Designing a minibinder against a WYL domain-containing protein

The target is a WYL domain-containing protein from Nitrospirota.

Target sequence: MVTSYDIWQVVTNAIQETKIVMLSYRKQNGEIVSHQVVPIDILVRMRTDGRRVEYLFGHRLDFPFRERGGRTERSFLLEKILAIRATEHRFHPTEYVDLTSTQPRWFIPRKWAEQIKKVA

Starting binder: MDKELLKLFRKHPKQFLEALREAKNAKTPREAFAIISETANDIGGEDGEILYNELLYEFYKKYAKKIDEDPNFLYQ

The predicted pose of the binder on its target:
């Protein structure tokens, strides 16, 4: 198992480096499954019972059931991520977010807009 | 509620009710989405994907046009 700090570090680096991640996730029944995810950001919220929770927002790429063109956006509760690593595969941020208009208020800092603008 | 949601409710009643309560009380669409997706991931498999699509459809109608018009909507 990994610590929350370790998960934050891997997610932060993967977002900044535009790398796809593989994560292992514990389901409610205890089963552990793997997902290939494009990491986009982290959300922190307070549940109504007062608990602070953290989510990885991203696009899940490993759908065996995607023949119908369903949405890929998913959230993963960080406390249920048992392992996460950046892969060697990169993604293009412009496939997932609009970087040409008002920028999102990113929780995880990144320089995606600058990265796609190439130095002349 | 359609037949597929009723079927999932019978299999996972506590998770389904908690997800509905939390999503209804969410302060933003981003938070509602997070709760729905968390519940679907907890259940997993085909049941999880069915729950995600059906429950997201119920809440997504509220925000579907905004999400389609602005890919950044969930990251505000």
């Amino acid at each position: 198992m990994v610590t929350s700090y370790d998960i934050w570090q891997v997610v932060t680096n993967a977002i900044q480096e535009t790398k796809i991640v593989m994560l292992s996730y514990r389901k409610q029944n205890g089963e552990i499954v793997s997902h290939q995810v494009v990491p986009i950001d982290i959300l922190v919220r307070m549940r109504t019972d007062g608990r602070r929770v953290e989510y990885l927002f991203g696009h899940r790429l490993d759908f065996p059931f995607r023949e119908r063109g369903g949405r890929t956006e998913r959230s993963f509760l960080l406390e249920k991520i048992l392992a996460i690593r950046a892969t060697e595969h990169r993604f293009h941020p412009t496939e997932y977010v609009d970087l040409t208009s008002t920028q999102p208020r990113w929780f995880i800092p990144r320089k995606w807009a600058e990265q796609i603008k190439k130095v002349a | 509620m359609d037949k597929e949601l009723l079927k999932l409710f019978r299999k996972h009643p506590k998770q389904f009710l908690e997800a509905l309560r939390e999503a209804k009380n969410a302060k933003t669409p981003r938070e509602a989405f997070a709760i729905i997706s968390e519940t679907a991931n907890d259940i997993g498999g085909e049941d999880g994907e069915i729950l995600y699509n059906e429950l997201l459809y119920e809440f997504y109608k509220k925000y579907a046009k905004k999400i389609d018009e602005d890919p950044n909507f969930l990251y505000q």

All structures and binding outcomes here are computed predictions, and none has been tested by experiment.

1. The starting binder is the first template, the running best on which each mutant is built. Its Glu38 forms a salt bridge with target Arg47 and a hydrogen bond with Tyr55, while its Tyr75 nestles among target Ile40, Phe57, Val97, Pro104 and Trp106. How does E38D/Y75E compare with the template?

Prediction: It probably underperforms by a wide margin, and no reliable complex emerges. Aspartate may fall short of its partners, and glutamate puts a charge in a hydrophobic pocket.

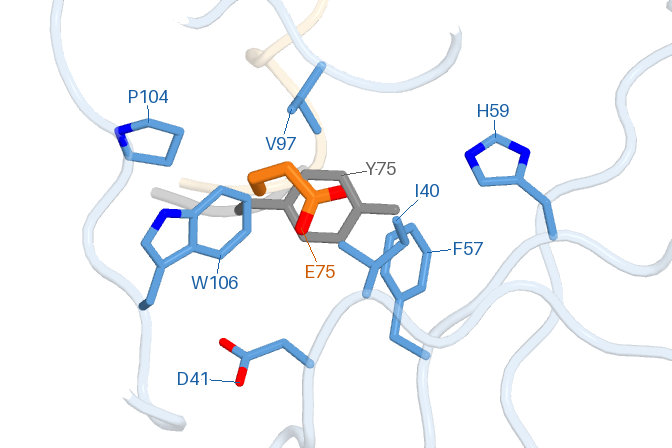
Y75E, with the old side chain gray, the new one orange, and target residues including Ile40, Phe57 and Trp106 blue. Here and below, any dashes link polar atoms that lie close in one sampled model; the text counts only contacts that most of the models share.

2. In binder helix 4, Tyr52 hydrogen-bonds to target Arg74 and the Glu73 backbone, and binder Ile67 grazes target Arg71. Does Y52L/I67W make the binder less sticky?

Prediction: No, it is modelled as stickier and becomes the template. Leu52 rests against target Arg74 without the hydrogen bonds, while Trp67 lies against target Arg71 and bonds to it through the binder backbone. Either mutation could supply the gain.

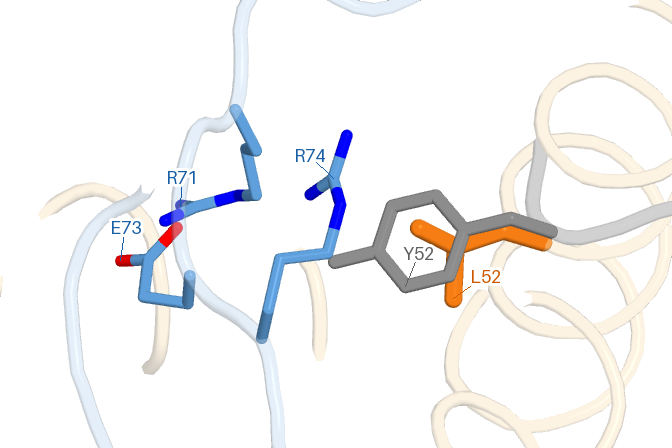
Y52L beside target Arg71, Glu73 and Arg74.

3. Binder Glu22, in helix 2, pairs with target Arg45. In helix 4, Glu49 pairs with target Arg60 and Arg74, and Asp68 with target Arg71. Does E22K/E49R/D68K weaken the interaction?

Prediction: Yes, it is expected to weaken greatly, with no dependable binding mode. Placing positive charges opposite arginines plausibly turns attraction into repulsion.

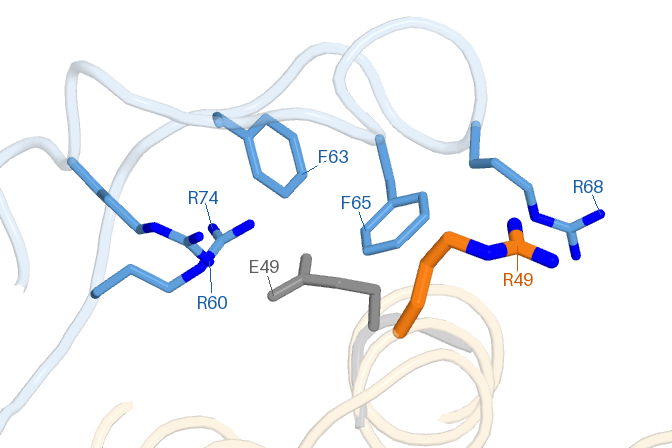
E49R, laid onto the template's pose, near target Arg60, Phe65 and Arg74.

4. Binder Glu31, in helix 3, leans on target Arg45, and the binder's loop residue Gly45 brushes target Phe65. How does E31M/G45K fare against the template?

Prediction: It probably does far worse, and its placement on the target is uncertain. Methionine removes an acid beside an arginine, and lysine may strain a loop suited to glycine.

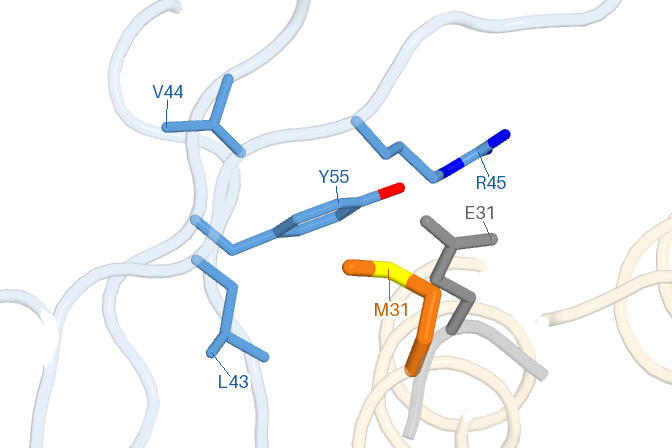
E31M with target Leu43, Arg45 and Tyr55.

5. Binder Arg21, in helix 2, just reaches target Thr48, while Pro71, in the binder's closing loop, sits against target Val97 and Asp98. Is R21S/P71H less sticky toward the target?

Prediction: Yes, it is computed to be much less sticky, with no convincing complex. Proline's rigidity may hold the loop in shape, though R21S could also contribute.

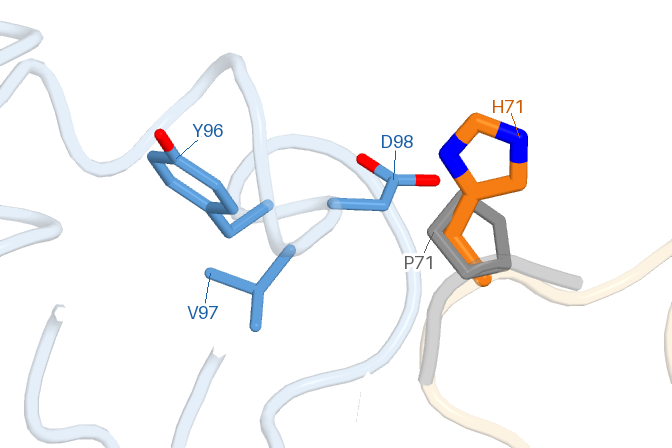
P71H beside target Tyr96, Val97 and Asp98.

6. The binder's loop residue His12 has no lasting target contact, whereas its Tyr75 occupies the hydrophobic pocket. Does H12S/Y75W loosen the interaction?

Prediction: Yes, the modelled interaction weakens. Trp75 keeps much of the pocket but loses target Asp41 and Pro104, and binder Phe33 parts from target Phe57. The larger ring probably fits less well.

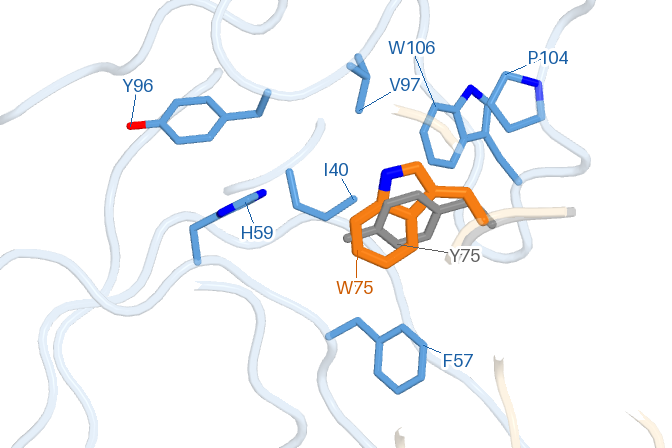
Y75W among target Ile40, Phe57, Val97, Pro104 and Trp106.

7. In binder helix 3, Glu31 touches target Arg45, and Ser37 hydrogen-bonds to the target Ser75 backbone. Binder Glu46 and Glu49 both meet target Phe65, with Glu49 also bridging to target Arg60 and Arg74. What does E31Q/S37E/E46I/E49M do to the binder?

Prediction: It probably falls far below the template, without a trustworthy pose. Removing acids near arginines may hurt, as may pushing a long glutamate toward the target backbone.

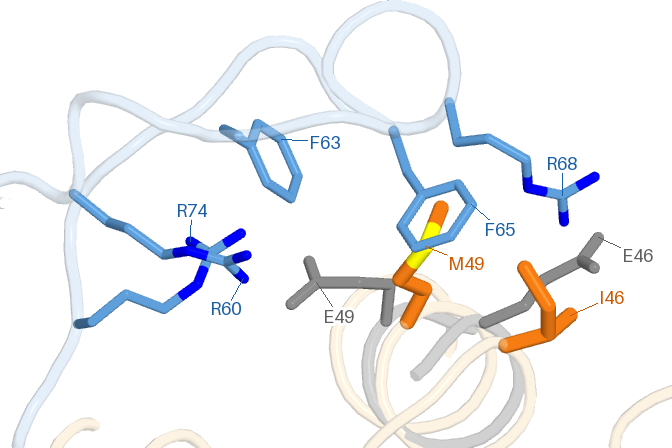
E46I/E49M, laid onto the template's pose, near target Arg60, Phe63, Phe65 and Arg74.

8. Binder Ser37 and Asn41 hydrogen-bond to the target Ser75 backbone, and Asn41 also touches target Tyr25 and Phe76. Binder Asp42 engages target Gln28 and Lys80, while binder Leu17 has no regular partner. Does L17R/S37N/N41D/D42N reduce stickiness?

Prediction: No, predicted stickiness rises, and this becomes the template. Asn37 keeps the Ser75 bond, Asp41 hydrogen-bonds to target Tyr25 and, backbone to backbone, to Gln28, and Asn42 bonds to target Lys80. Arg17 stays free. The rearranged network may outweigh the loss of binder Glu49's salt bridges, but no single mutation can be credited.

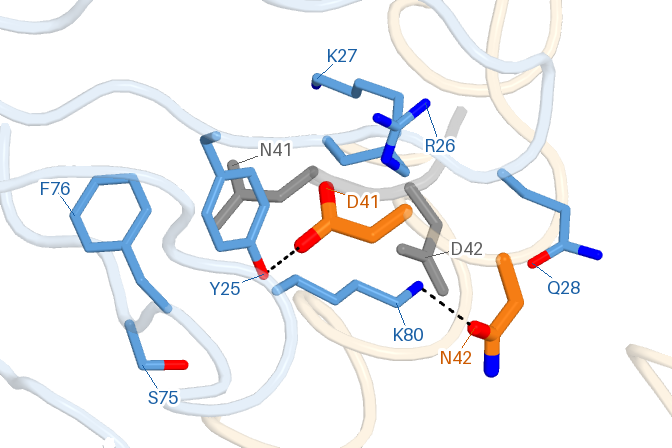
N41D/D42N with target Tyr25, Lys27, Gln28 and Lys80.

9. In binder helix 4, Ala64 makes no consistent contact, and Trp67 lies against target Arg71 and Glu73. How does A64G/W67I compare with the template?

Prediction: It probably outperforms it by a large margin and is carried forward. Gly64 and the restored Ile67 only skim the target, but binder Tyr60 gains a hydrogen bond to target Glu73, and binder Phe33 reaches target Ser75. Less bulk may let the helix settle better.

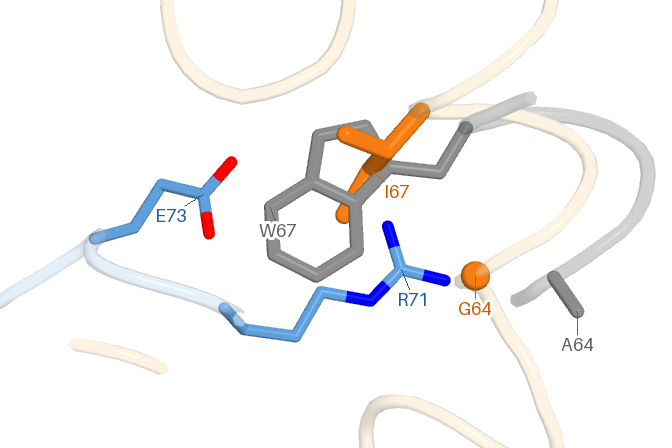
A64G/W67I beside target Arg71 and Glu73.

10. Binder Glu22 now engages target Arg45, Arg47 and Thr48, and binder Arg30, in helix 3, lies across target Leu43 and Phe57. Binder Asp68 and Pro71 still meet target Arg71 and the Val97–Asp98 stretch, respectively. Does E22R/R30L/D68V/P71A weaken the interaction?

Prediction: Yes, severe weakening is expected, and the binder finds no assured position. Arg22 would face other arginines and Val68 cannot form a salt bridge, so electrostatics is one likely cause.

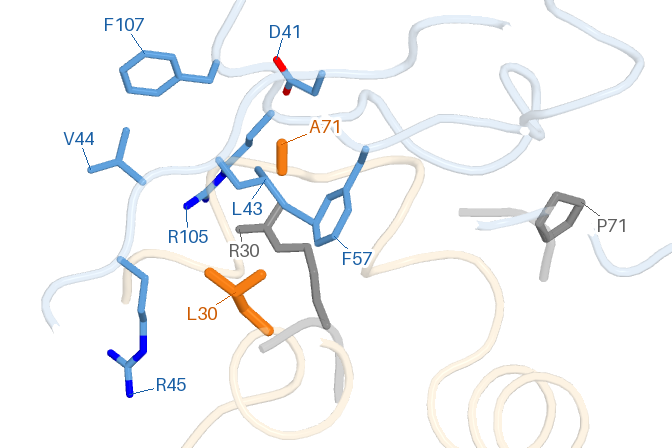
R30L/P71A with target residues including Asp41, Leu43 and Phe57.

11. Binder Glu49 currently lacks a stable partner, its Asp68 pairs with target Arg71, and its Tyr75 fills the pocket. Is E49D/D68G/Y75W less sticky?

Prediction: Yes, it is modelled as far less sticky. Asp49 gains a salt bridge to target Lys27, but Gly68 loses Arg71, and Trp75 trades target Val97 and Pro104 for His59 and Glu73. Binder helix 2 also sheds contacts. The lost bridge may compound tryptophan's poorer fit.

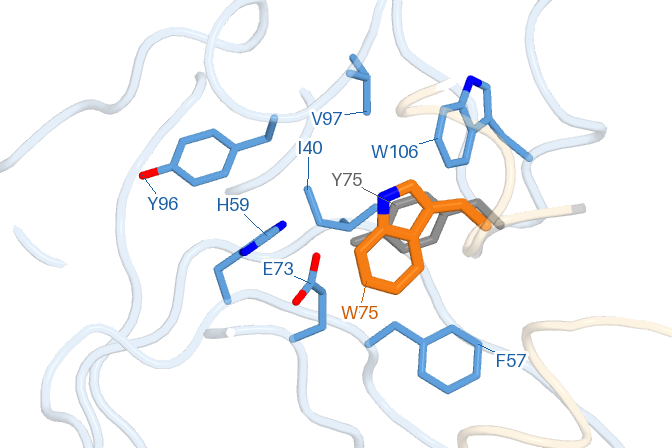
Y75W among target Ile40, Phe57, His59, Glu73 and Trp106.

12. Binder Glu22 forms salt bridges with target Arg45 and Arg47, and binder Glu38 contacts target Arg47, Tyr55 and Leu77. How does E22N/E38N affect the binder?

Prediction: It probably performs far below the template, yielding no reliable arrangement. Asparagine is shorter and neutral, which suggests that this basic patch needs charge, reach or both.

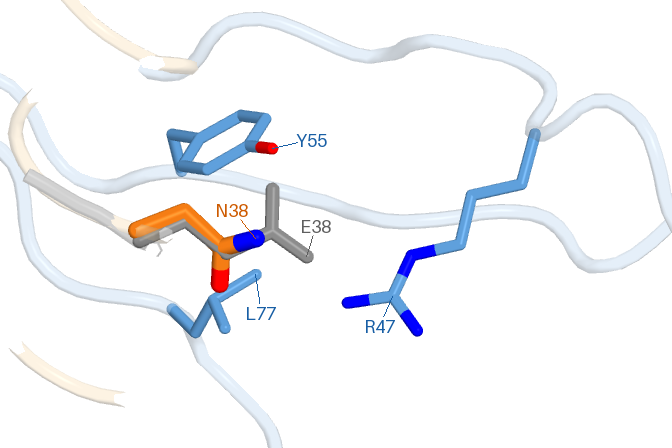
E38N with target Arg47, Tyr55 and Leu77.

13. In binder helix 3, Ala32 has no persistent contact and Ile43 grazes target Gln28. In helix 4, Asn53 brushes target Glu67 and Arg68. Does A32L/I43V/N53D make the binder less sticky?

Prediction: No, it is expected to be stickier and becomes the template. Leu32 stays off the interface, Val43 remains marginal, and Asp53 lightly touches target Arg68. These contacts do not explain the gain; better internal packing or longer-range attraction might.

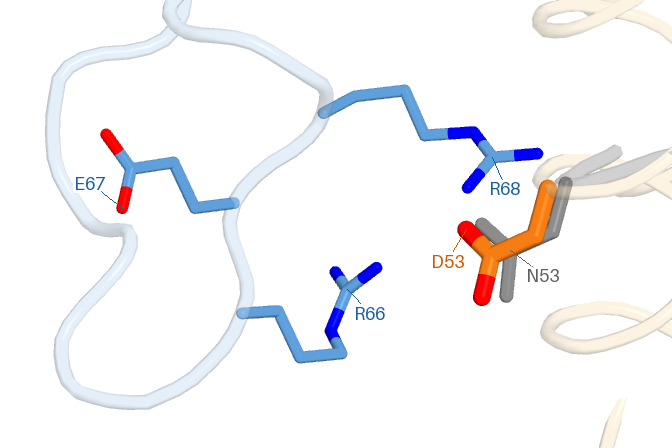
N53D near target Arg66, Glu67 and Arg68.

14. Binder Glu22 and Glu31 both pair with target Arg45, and Glu22 also hydrogen-bonds to target Thr48. Binder Glu38 holds target Arg47 and Tyr55. Does E22D/E31M/E38A weaken the interaction?

Prediction: Yes, the computed interaction weakens. Asp22 bridges to both arginines but loses Thr48, Met31 touches Arg45 without a salt bridge, and Ala38 retains only target Leu77. Keeping an acid at position 22 may limit the damage.

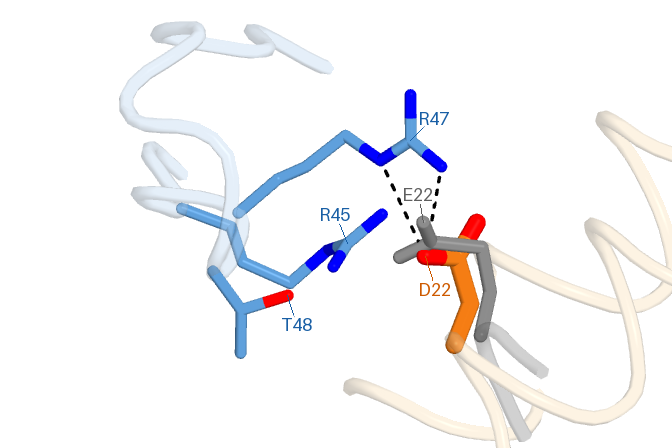
E22D beside target Arg45, Arg47 and Thr48.

15. In binder helix 3, Ile35 presses on target Arg45, while Asn37 sits against target Arg74 and bonds to the Ser75 backbone. How does I35V/N37H measure up to the template?

Prediction: It probably does much worse. Val35 hardly reaches Arg45, and His37 stays in contact but loses the hydrogen bond. Binder Asp41 and Asn42 also lose bonds to target Gln28 and Lys80, perhaps because the helix shifts.

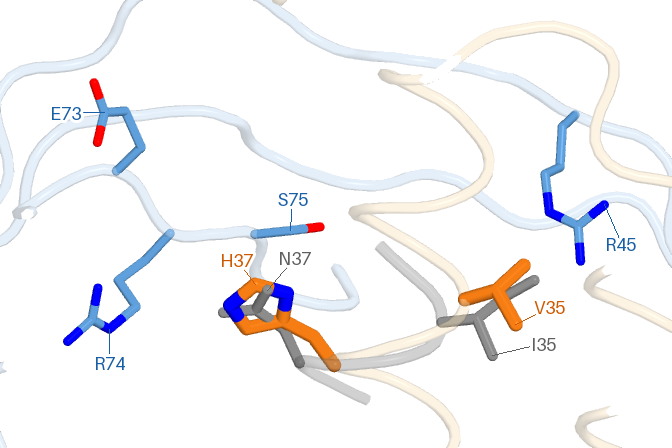
I35V/N37H with target Arg45, Arg74 and Ser75.

16. Binder Glu31 pairs with target Arg45, and Tyr60, in binder helix 4, rests on target Arg71 and hydrogen-bonds to Glu73. Is E31M/Y60L less sticky?

Prediction: Yes, predicted stickiness drops. Both new side chains still touch their arginines, but the salt bridge and hydrogen bond disappear. Nonpolar contact alone seems an incomplete substitute.

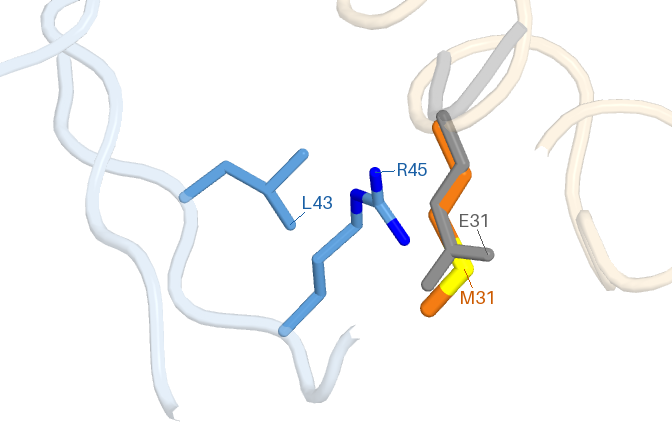
E31M beside target Leu43 and Arg45.

17. Binder Asn25, in helix 2, touches target Thr48, and binder Arg30 pairs with target Asp41 while covering Leu43 and Phe57. Binder Glu49 now pairs with target Lys27, and binder Tyr60 meets target Arg71 and Glu73. Does N25S/R30F/E49D/Y60R loosen the interaction?

Prediction: Yes, the modelled interaction weakens sharply. Ser25 makes only glancing contact, Phe30 keeps the packing without the salt bridge, and Asp49 retains its partner. Arg60 pairs with target Glu73 but sits close to target Arg71, which loses its bridge to binder Asp68. Repulsion there may add to the cost.

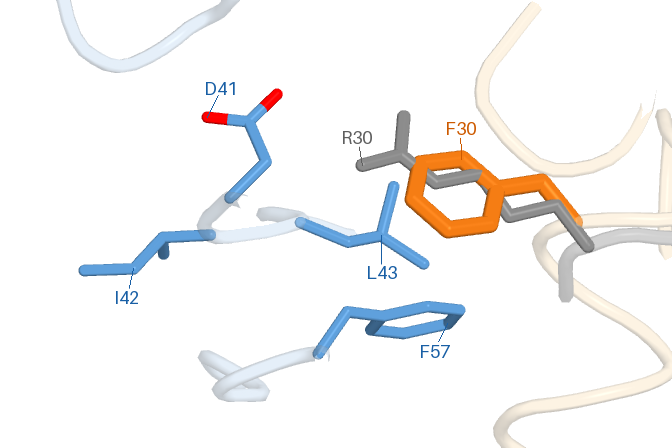
R30F with target Asp41, Ile42, Leu43 and Phe57.

18. Binder Ile35 contacts target Arg45, and binder Tyr75 sits in the hydrophobic pocket. How does I35L/Y75I compare with the template?

Prediction: It probably underperforms by a wide margin. Both new residues keep the old partners, so their contacts alone do not explain this. Binder Arg30 leaves target Phe57 and binder Glu31 loses its salt bridge, hinting that altered shapes disturb the wider fit.

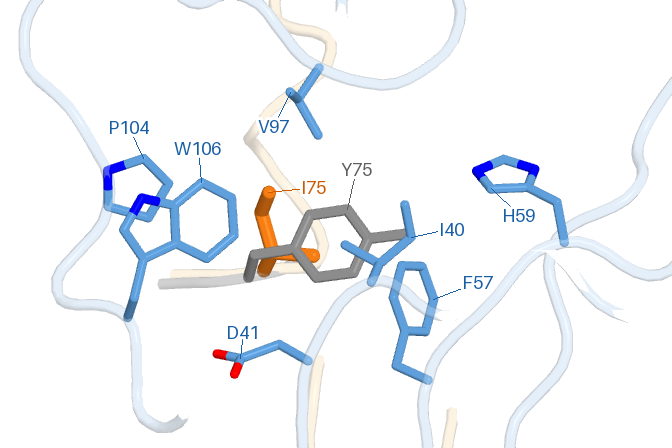
Y75I among target Ile40, Phe57, Val97, Pro104 and Trp106.

The best design is mutant 13, predicted to be far better than the start and to form a well-defined interface. It carries L17R/A32L/S37N/N41D/D42N/I43V/Y52L/N53D/A64G.

Final binder: MDKELLKLFRKHPKQFREALREAKNAKTPRELFAIINETADNVGGEDGEILLDELLYEFYKKYGKKIDEDPNFLYQ

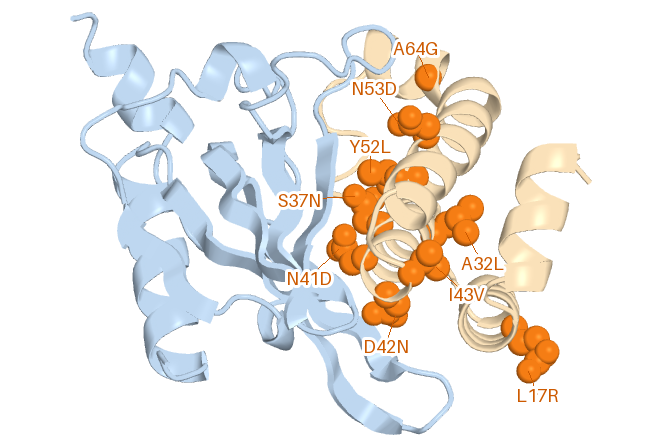
The final complex, with the target pale blue, the binder pale orange and side chains that differ from the start as orange spheres.

Because the mutations come in groups, preferences at single positions are inferences. The predictions favor acids facing the target's arginines: binder Glu22, Glu31 and Glu38 at target Arg45 and Arg47, and binder Asp68 at target Arg71. Along binder helix 3, they favor Arg30 for both charge pairing and packing, nonpolar Phe33, Ala34 and Ile35, and compact hydrogen-bonding residues in Asn37, Asp41 and Asn42. They also favor tyrosine at binder position 60, reaching target Glu73, and at 75, filling the hydrophobic pocket, with Pro71 in the same loop.

The changes to avoid, by these predictions, are neutralizing or reversing those acids, trading polar bonds for nonpolar contact alone, adding bulk at binder positions 64 and 67, and replacing Tyr75 with a charged, larger or branched side chain.